Antibody Recognition of a Thioesterase from Pacificispira spongiicola

The target is a thioesterase from Pacificispira spongiicola, possibly a single domain of the protein.

Target sequence: MLPNDGDLSLPLSLACPIEWTDYNGHMNVAYYARAFDIASAAFLSSTESPAAPLTLLRSRIDYRREVLEGAELRFDIRILPSAPDSGPHLAIFMMARPENGAESYLAAVEQREFRRP

Its site combines a largely nonpolar helix face, an adjoining strand, the N-terminal loop and a charged rim. The binder is an antibody Fv, numbered sequentially along each chain.

Starting Fv: VH: QVQLQESGPGLVKPSETLSLTCTVSGGSITTSVYLWGWIRQPPGKGLEWIGSIYNRGRTAYNPSLKSRVTISVDTSKNQFSLKMNSMTAADTAVYYCARLLIDVNVAGYTLTWGDRPYWGQGTLVTVSS VL: QSALTQPPSVSGAPGQRVAISCTGSSAYIGANSKVHWYQQLPRTAPKLLIYGNTFRESGVPDRFSGSQSGTSASLVITGLQPEDEADYFCQSYNSSTRITVFGTGTKVTVL

This is the structural model for those sequences.
Amino acid sequence: MLPNDGDLSLPLSLACPIEWTDYNGHMNVAYYARAFDIASAAFLSSTESPAAPLTLLRSRIDYRREVLEGAELRFDIRILPSAPDSGPHLAIFMMARPENGAESYLAAVEQREFRRP
Amino acid sequence: QVQLQESGPGLVKPSETLSLTCTVSGGSITTSVYLWGWIRQPPGKGLEWIGSIYNRGRTAYNPSLKSRVTISVDTSKNQFSLKMNSMTAADTAVYYCARLLIDVNVAGYTLTWGDRPYWGQGTLVTVSS
Amino acid sequence: QSALTQPPSVSGAPGQRVAISCTGSSAYIGANSKVHWYQQLPRTAPKLLIYGNTFRESGVPDRFSGSQSGTSASLVITGLQPEDEADYFCQSYNSSTRITVFGTGTKVTVL
């Protein structure tokens, strides 16, 4: 299935918890990865695919901008094309909306690949 | 922009089956993983969820209505539908189709799933002989 | 009975504050669920105001706010305006049963 980038956005929303931030109030880099894991797990649990558990094969994170405490994290998930003998390939866009009402921005992007189930 | 529109008969006789269709435009049911629902509102009363369907056919129904409700999707027409058997006067209501929000619990966190909900404008269904 | 209970009506003068409660069991309001709020103007479909307990939908004025504590959620309208006269519904979703519930509804009257 070729990704039709505009048609596969799957938004999930979560507030950036204080426990994910460092002493400067910026989200710690390790929690970007955890946030992507949470978003991926939420997506997979909501699909109707009866799954043998999927094994994560590869993850690549592109860090773009800092995230402050209390920002709304919105995850847009798109299914990317994958080989017929491979598992799902996802792009996950972490959008952040600051508490102060500033416009949303792209904070990070993850591509992750799973082993064929 | 996504739009939802209900279509079907406005008058149904007692004991007959209601059939309604929701047509989705400005977006695709087949490429979205959202919850598609039917909700009704009797005149002067509140909202009652009837049931929902995912784009791949999994359904959930209001337990009080489950025995007489079927929701289905037709991906080729970008539509989802409601059938409700054994209609009575108590089923007279405005019927809405909608794209609904859900919550997902993962690793001790609760995430809200879904883009902006959209509702159809509603269609009045009267059950009368 | 509905699983989510709201007061049937509340009223206030323009500029005043009104609050609408939404109470239910821990199956629908608690650590494992979020409350969403809709405004329904006369003869129209509901429109989302607040999602995830506290997040305002795009275009919703900041005089609308939501909160959740225990098995209760609240929608607060400050600076009440004549156009706020409408019905308001809370909504939740039980992820274990996949059941959606709406609150009993509250009519807001602007005096």

Every structure here is computed, and every binding outcome is inferred from those structures rather than measured. Each mutant is built on and compared with the parent, the best design so far.

1. Heavy-chain p.Thr31Ile replaces a CDR-H1 residue resting on target Leu8. Versus the parent, this mutant is probably about as good a binder, and the parent stays. Isoleucine meets target Asp7 instead, while heavy-chain Tyr34 loses its hydrogen bond to the target Ser9 backbone.

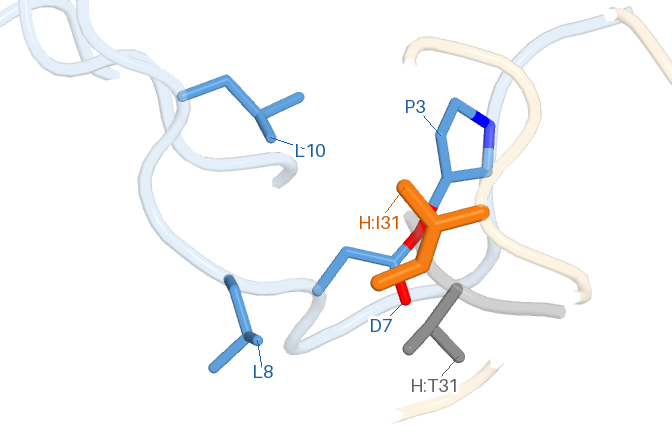
Heavy-chain p.Thr31Ile near target Asp7 and Leu8, with the old binder overlaid on the new pose, the old side chain gray, the new orange and target residues blue. Throughout, dashed lines are the polar contacts of just the one model drawn; only those that persist from model to model count as bonds in the text.

2. Heavy-chain p.Val104Thr/p.Asp115Pro alters CDR-H3, where valine touches target Ala42, and aspartate touches Pro11 and pairs with Arg74. The mutant is predicted to be a far weaker binder and is dropped. It has no reliable pose; added polarity against the helix or removal of the salt bridge could be responsible.

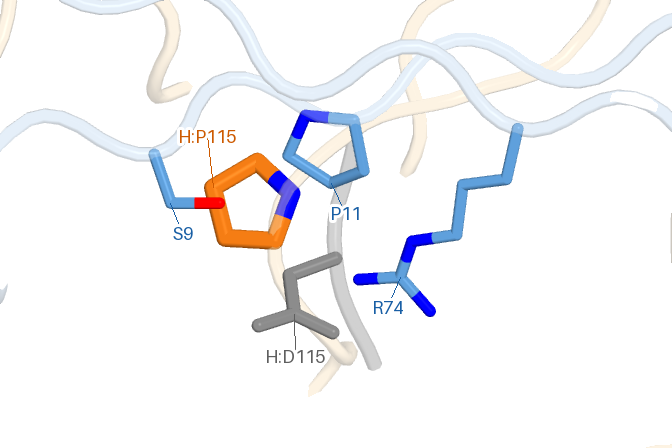
Heavy-chain p.Asp115Pro, overlaid on the parent's pose, near target Pro11 and Arg74.

3. Heavy-chain p.Tyr34Phe/p.Tyr109Arg/p.Trp113Tyr changes three aromatics. Tyr34 hydrogen-bonds to target Ser9; Tyr109 contacts target Leu14, Trp20 and Ile38; Trp113 covers target Leu10, Leu12, Ala42, Phe43 and Ser46. The edits greatly loosen modelled binding and are discarded. No dependable pose emerges, plausibly because this greasy surface suits neither a charge nor a smaller ring.

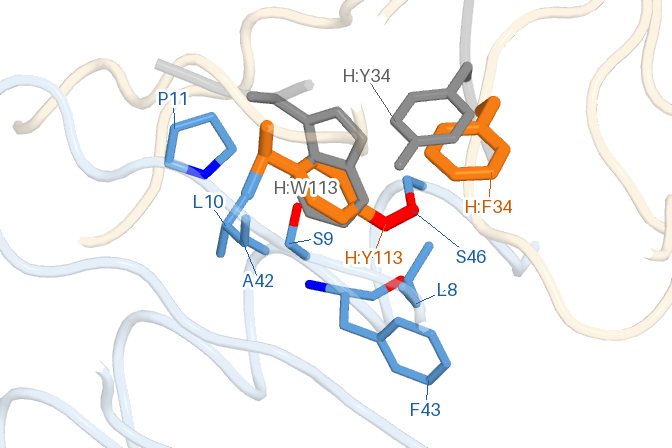
Heavy-chain p.Trp113Tyr and p.Tyr34Phe near target Ser9, Leu10 and Phe43.

4. Heavy-chain p.Ile102Arg/p.Ala107Glu introduces two CDR-H3 charges. Ile102 has no steady contact, and Ala107 grazes target Arg34 and Ile38. The pair is predicted to enhance affinity and becomes the parent. Arginine hydrogen-bonds to the target Ser46 backbone, glutamate remains peripheral, and heavy-chain Leu111 gains target Leu14. The new bond may help, although neither edit is tested alone.

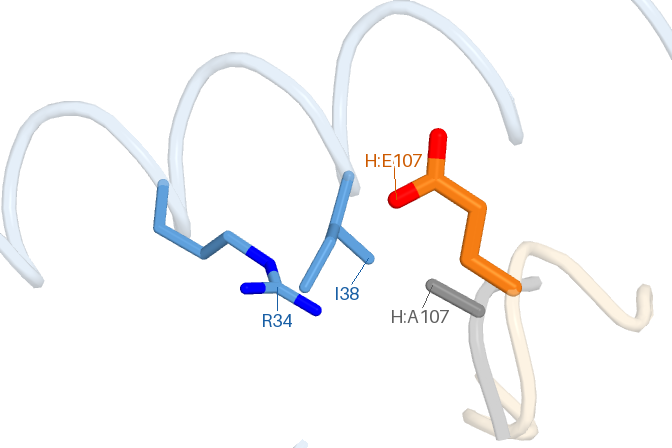
Heavy-chain p.Ala107Glu near target Arg34 and Ile38.

5. Heavy-chain p.Arg102Thr/p.Val104Leu accompanies light-chain p.Phe55Tyr. The arginine bonds to target Ser46, the valine touches Ala42, and the CDR-L2 phenylalanine lies across Ser13 to Ala15 and Glu72. Computationally, the combination weakens binding sharply, and the parent stands. Without a trustworthy pose, a lost hydrogen bond and crowding are only possible explanations.

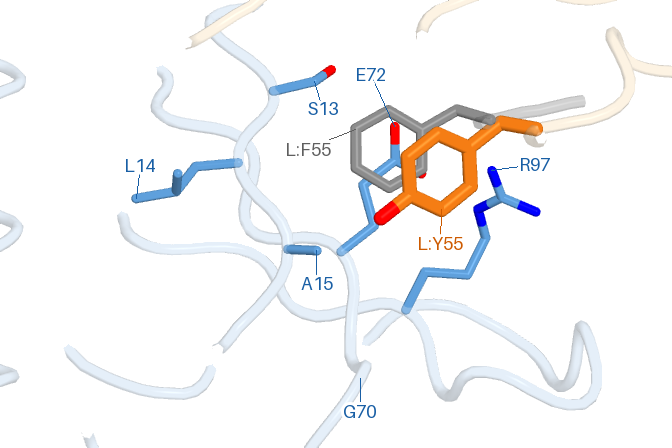
Light-chain p.Phe55Tyr near target Ser13, Ala15 and Glu72.

6. Heavy-chain p.Thr31Ile/p.Asn105Pro/p.Gly114Thr changes residues that, respectively, brush target Leu8, make no steady contact and brush target Pro11. This mutant is probably the stronger binder and becomes the parent. Thr114 pairs backbones with target Pro11 and rests on Ser13. Heavy-chain Tyr109 gains a hydrogen bond to target Glu19, though heavy-chain Asp115 loses its salt bridge. Since p.Thr31Ile was neutral alone, the gain may come from threonine and proline stiffening CDR-H3.

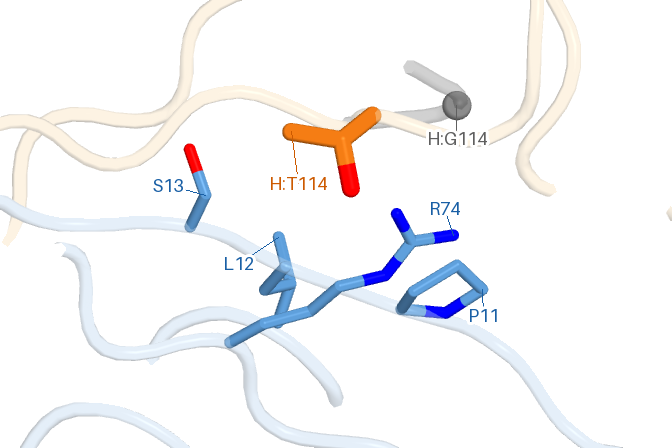
Heavy-chain p.Gly114Thr near target Pro11 and Ser13.

7. Heavy-chain p.Thr112Leu/p.Trp113Tyr edits a threonine backbone-paired with target Ser13 and a tryptophan spanning target Leu10 to Leu12, Phe43 and Ser46. The mutant is expected to bind far more weakly and is set aside. The backbone pairing survives, but tyrosine misses target Pro11 and Phe43. The smaller ring may underfill the space between strand and helix.

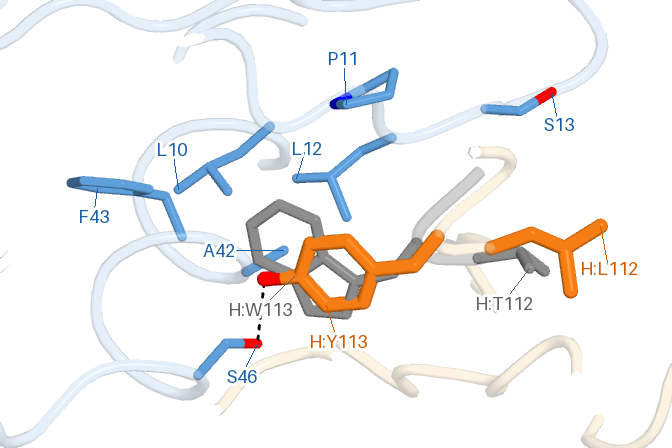
Heavy-chain p.Trp113Tyr and p.Thr112Leu near target Pro11, Ser13 and Phe43.

8. Heavy-chain p.Val33Ser/p.Arg56Lys replaces a valine against target Ser46 and Thr47 and a CDR-H2 arginine salt-bridged to target Glu48. The edits loosen predicted binding and are not kept. Both new side chains only skim the target, and the salt bridge disappears. Lysine keeps the charge but perhaps lacks the necessary reach.

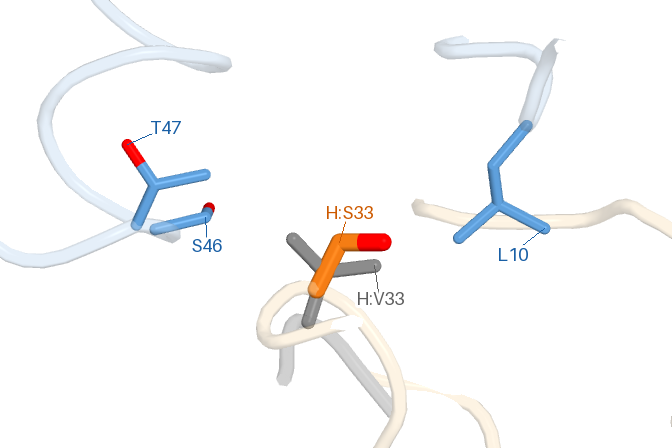
Heavy-chain p.Val33Ser near target Leu10, Ser46 and Thr47.

9. Heavy-chain p.Val33Leu/p.Asn55Leu/p.Leu111Met alters the valine on target Ser46 and Thr47, an asparagine on Glu48, and a leucine among Leu12, Leu14, Ile38 and Ala42. The set is modelled as strongly affinity-lowering and is rejected. Leu33 adds contacts, while Leu55 scarcely meets target Glu48. Met111 trades target Leu14 and Ala42 for Ala39 and Phe75, and light-chain Arg56 nears the like-charged target Arg97. Deeper reach may distort the fit.

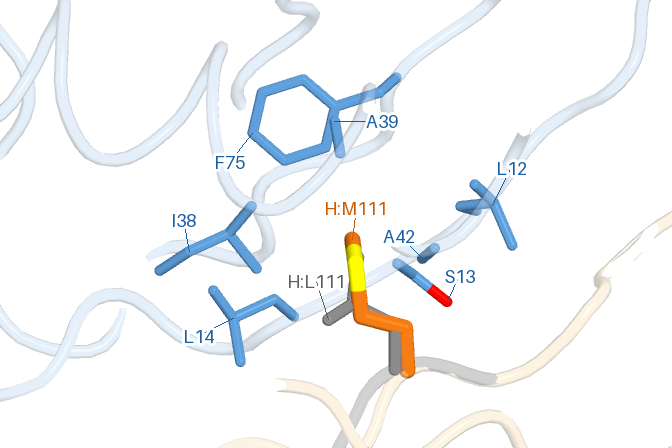
Heavy-chain p.Leu111Met near target Leu14, Ile38 and Phe75.

10. Light-chain p.Lys34Leu removes a CDR-L1 charge with no steady target contact. The edit is predicted to strengthen binding and joins the parent. Leucine makes no steady contact either, so the interface does not explain the gain.

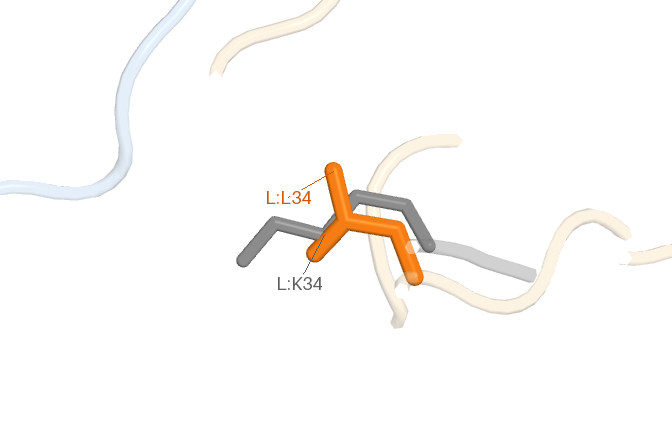
Light-chain p.Lys34Leu, with no target residue near enough to draw.

11. Heavy-chain p.Tyr34Phe/p.Tyr109Leu changes two tyrosines. The first grazes target Leu10; the second lies against target Pro17, Trp20 and Ile38 and hydrogen-bonds to Glu19 and Trp20. The mutant is probably much the weaker binder, so the parent remains. Phe34 has no steady partner, and Leu109 touches only target Leu14. Losing the ring and its hydrogen bonds at 109 is the likelier cause.

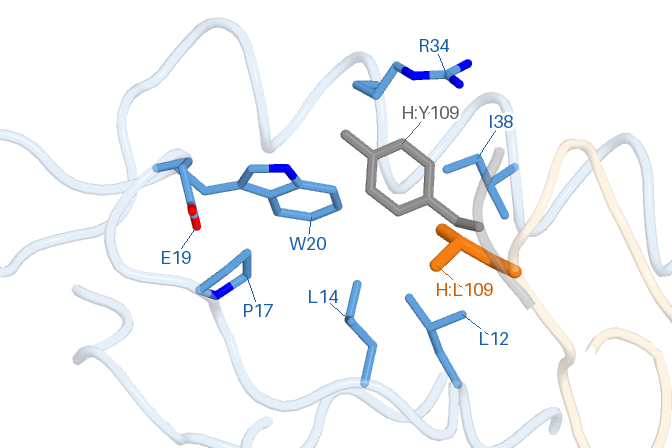
Heavy-chain p.Tyr109Leu near target Leu14, Glu19 and Trp20.

12. Light-chain p.Asn32Gly/p.Glu57Pro replaces CDR-L1 and CDR-L2 residues lacking steady target contacts. The mutant is a stronger binder in the model and becomes the parent. Neither new residue engages the target, but heavy-chain Arg102 now leans on target Ser46. An indirect effect on loop shape is possible.

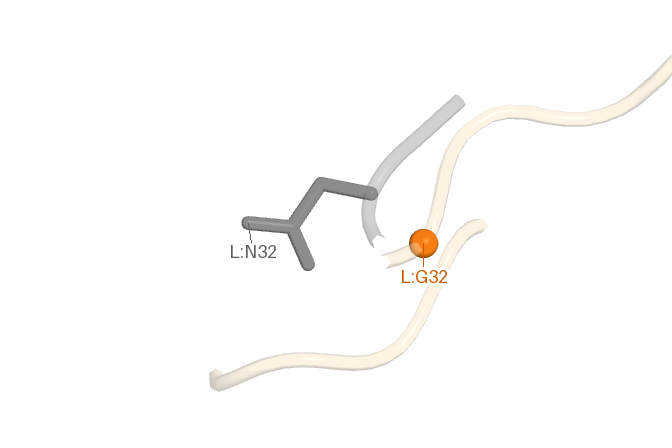
Light-chain p.Asn32Gly, with no target residue in drawing range.

13. Heavy-chain p.Ile31Leu comes with light-chain p.Phe55Pro. The isoleucine touches target Pro3, and the phenylalanine covers target Ala15 and Glu72. Together the edits greatly loosen computed binding and are dropped. Leucine keeps its contact, but proline loses target Ala15, and light-chain Tyr51 loses its hydrogen bond to target Arg97. The phenyl ring may brace this rim.

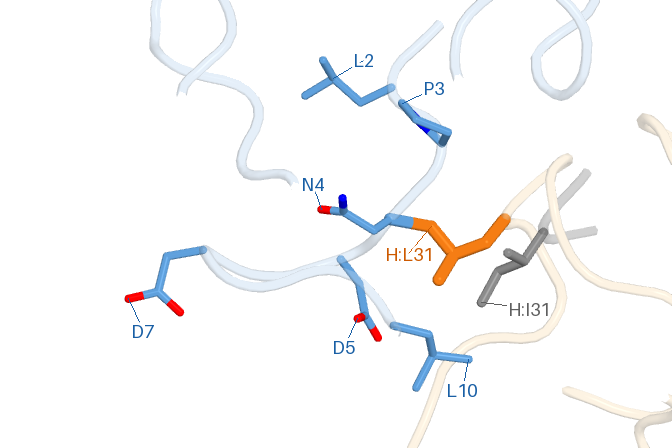
Heavy-chain p.Ile31Leu near target Pro3 and Leu10.

14. Heavy-chain p.Val106Ile/p.Thr112Val accompanies light-chain p.Phe55Lys. The valine rests on target Ile38, Ala41 and Ala42, the threonine pairs with Ser13, and the phenylalanine covers Ala15 and Glu72. The combination is predicted to lower affinity markedly and is discarded. All three positions keep their partners, yet heavy-chain Arg56 loses its salt bridge and light-chain Tyr51 its bond to target Arg97. Small changes of shape may propagate across the interface.

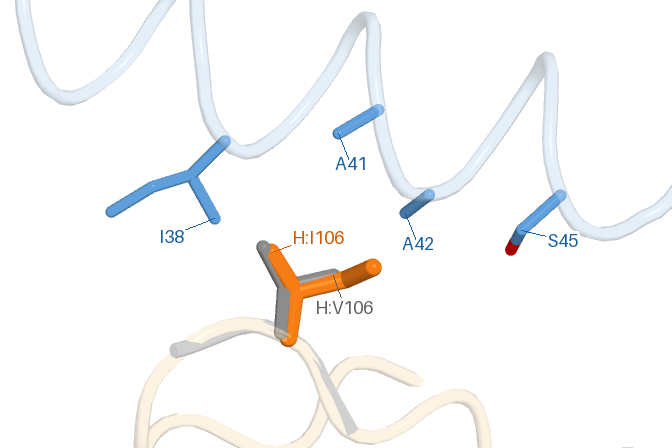
Heavy-chain p.Val106Ile near target Ile38, Ala41 and Ala42.

15. Heavy-chain p.Tyr109Leu/p.Leu111Tyr exchanges the tyrosine bonded to target Glu19 and Trp20 with the leucine nestled among target Leu12, Leu14, Ile38 and Ala42. The swap is computed to weaken binding severely and is not retained. No credible pose results. Leucine cannot supply those side-chain hydrogen bonds, and tyrosine may overfill the pocket.

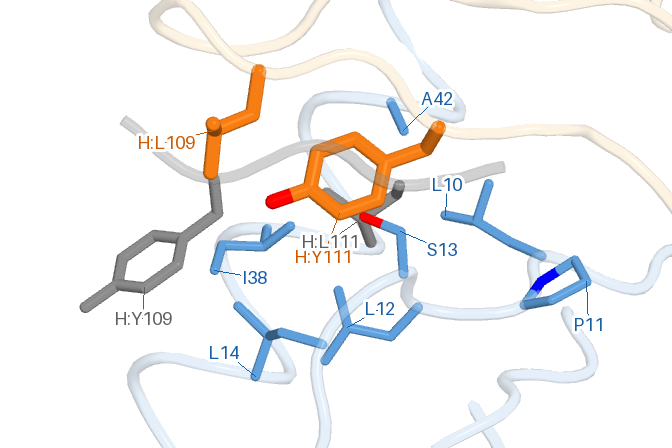
Heavy-chain p.Leu111Tyr and p.Tyr109Leu near target Leu12, Leu14 and Ile38.

16. Heavy-chain p.Val33Tyr/p.Val104Gln enlarges valines touching target Ser46 and Ala42, respectively. This mutant is probably a far weaker binder, and the parent stays. Tyrosine shifts to target Leu10, and glutamine adds a hydrogen bond to target Ser45, but heavy-chain Tyr34, Arg102 and Val106 each lose a contact. The extra bulk seems to displace neighbours.

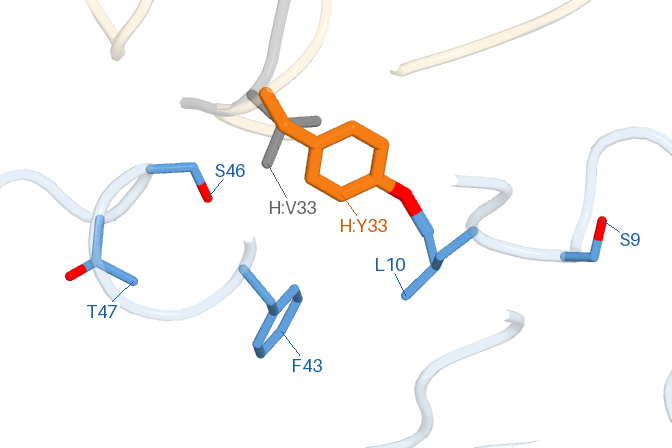
Heavy-chain p.Val33Tyr near target Leu10 and Ser46.

The best design is mutant 12, predicted to bind far better than the start, with a confidently modelled interface. It carries heavy-chain p.Thr31Ile/p.Ile102Arg/p.Asn105Pro/p.Ala107Glu/p.Gly114Thr and light-chain p.Asn32Gly/p.Lys34Leu/p.Glu57Pro.

Final Fv: VH: QVQLQESGPGLVKPSETLSLTCTVSGGSITISVYLWGWIRQPPGKGLEWIGSIYNRGRTAYNPSLKSRVTISVDTSKNQFSLKMNSMTAADTAVYYCARLLRDVPVEGYTLTWTDRPYWGQGTLVTVSS VL: QSALTQPPSVSGAPGQRVAISCTGSSAYIGAGSLVHWYQQLPRTAPKLLIYGNTFRPSGVPDRFSGSQSGTSASLVITGLQPEDEADYFCQSYNSSTRITVFGTGTKVTVL

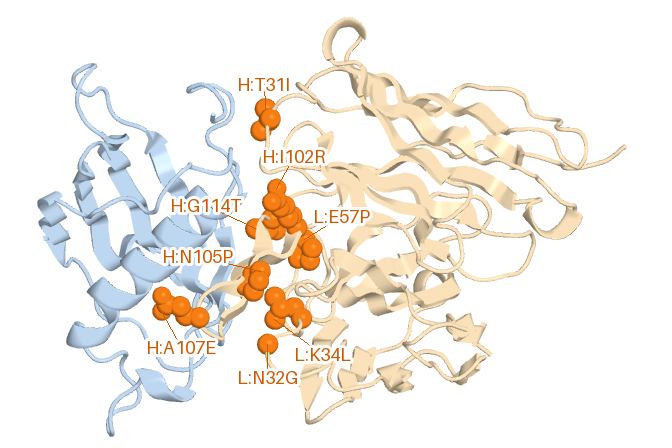
The final complex, with the target pale blue, the binder pale orange and side chains differing from the start as orange spheres.

For this target, the predictions favor a closely fitted heavy-chain CDR-H3. Valines at 104 and 106 lie on the target helix, while Leu111 and the broad ring of Trp113 fill the nonpolar space between helix and strand. Tyr109 offers both a ring and hydrogen bonds near target Glu19 and Trp20, and threonines at 112 and 114 pair backbones with target Ser13 and Pro11.

At the rim, the models favor compact heavy-chain Val33 and long Arg102 beside target Ser46, with heavy-chain Arg56 and Asp115 opposite target Glu48 and Arg74. Light-chain Tyr51 supplies hydrogen bonds, and light-chain Phe55 covers target Ala15 and Glu72.

The predictions argue against shrinking the contact aromatics, resizing the snug aliphatic residues or removing the salt-bridging side chains, although these edits were tried only in combination. They leave the most room for improvement at loop positions with little or no target contact.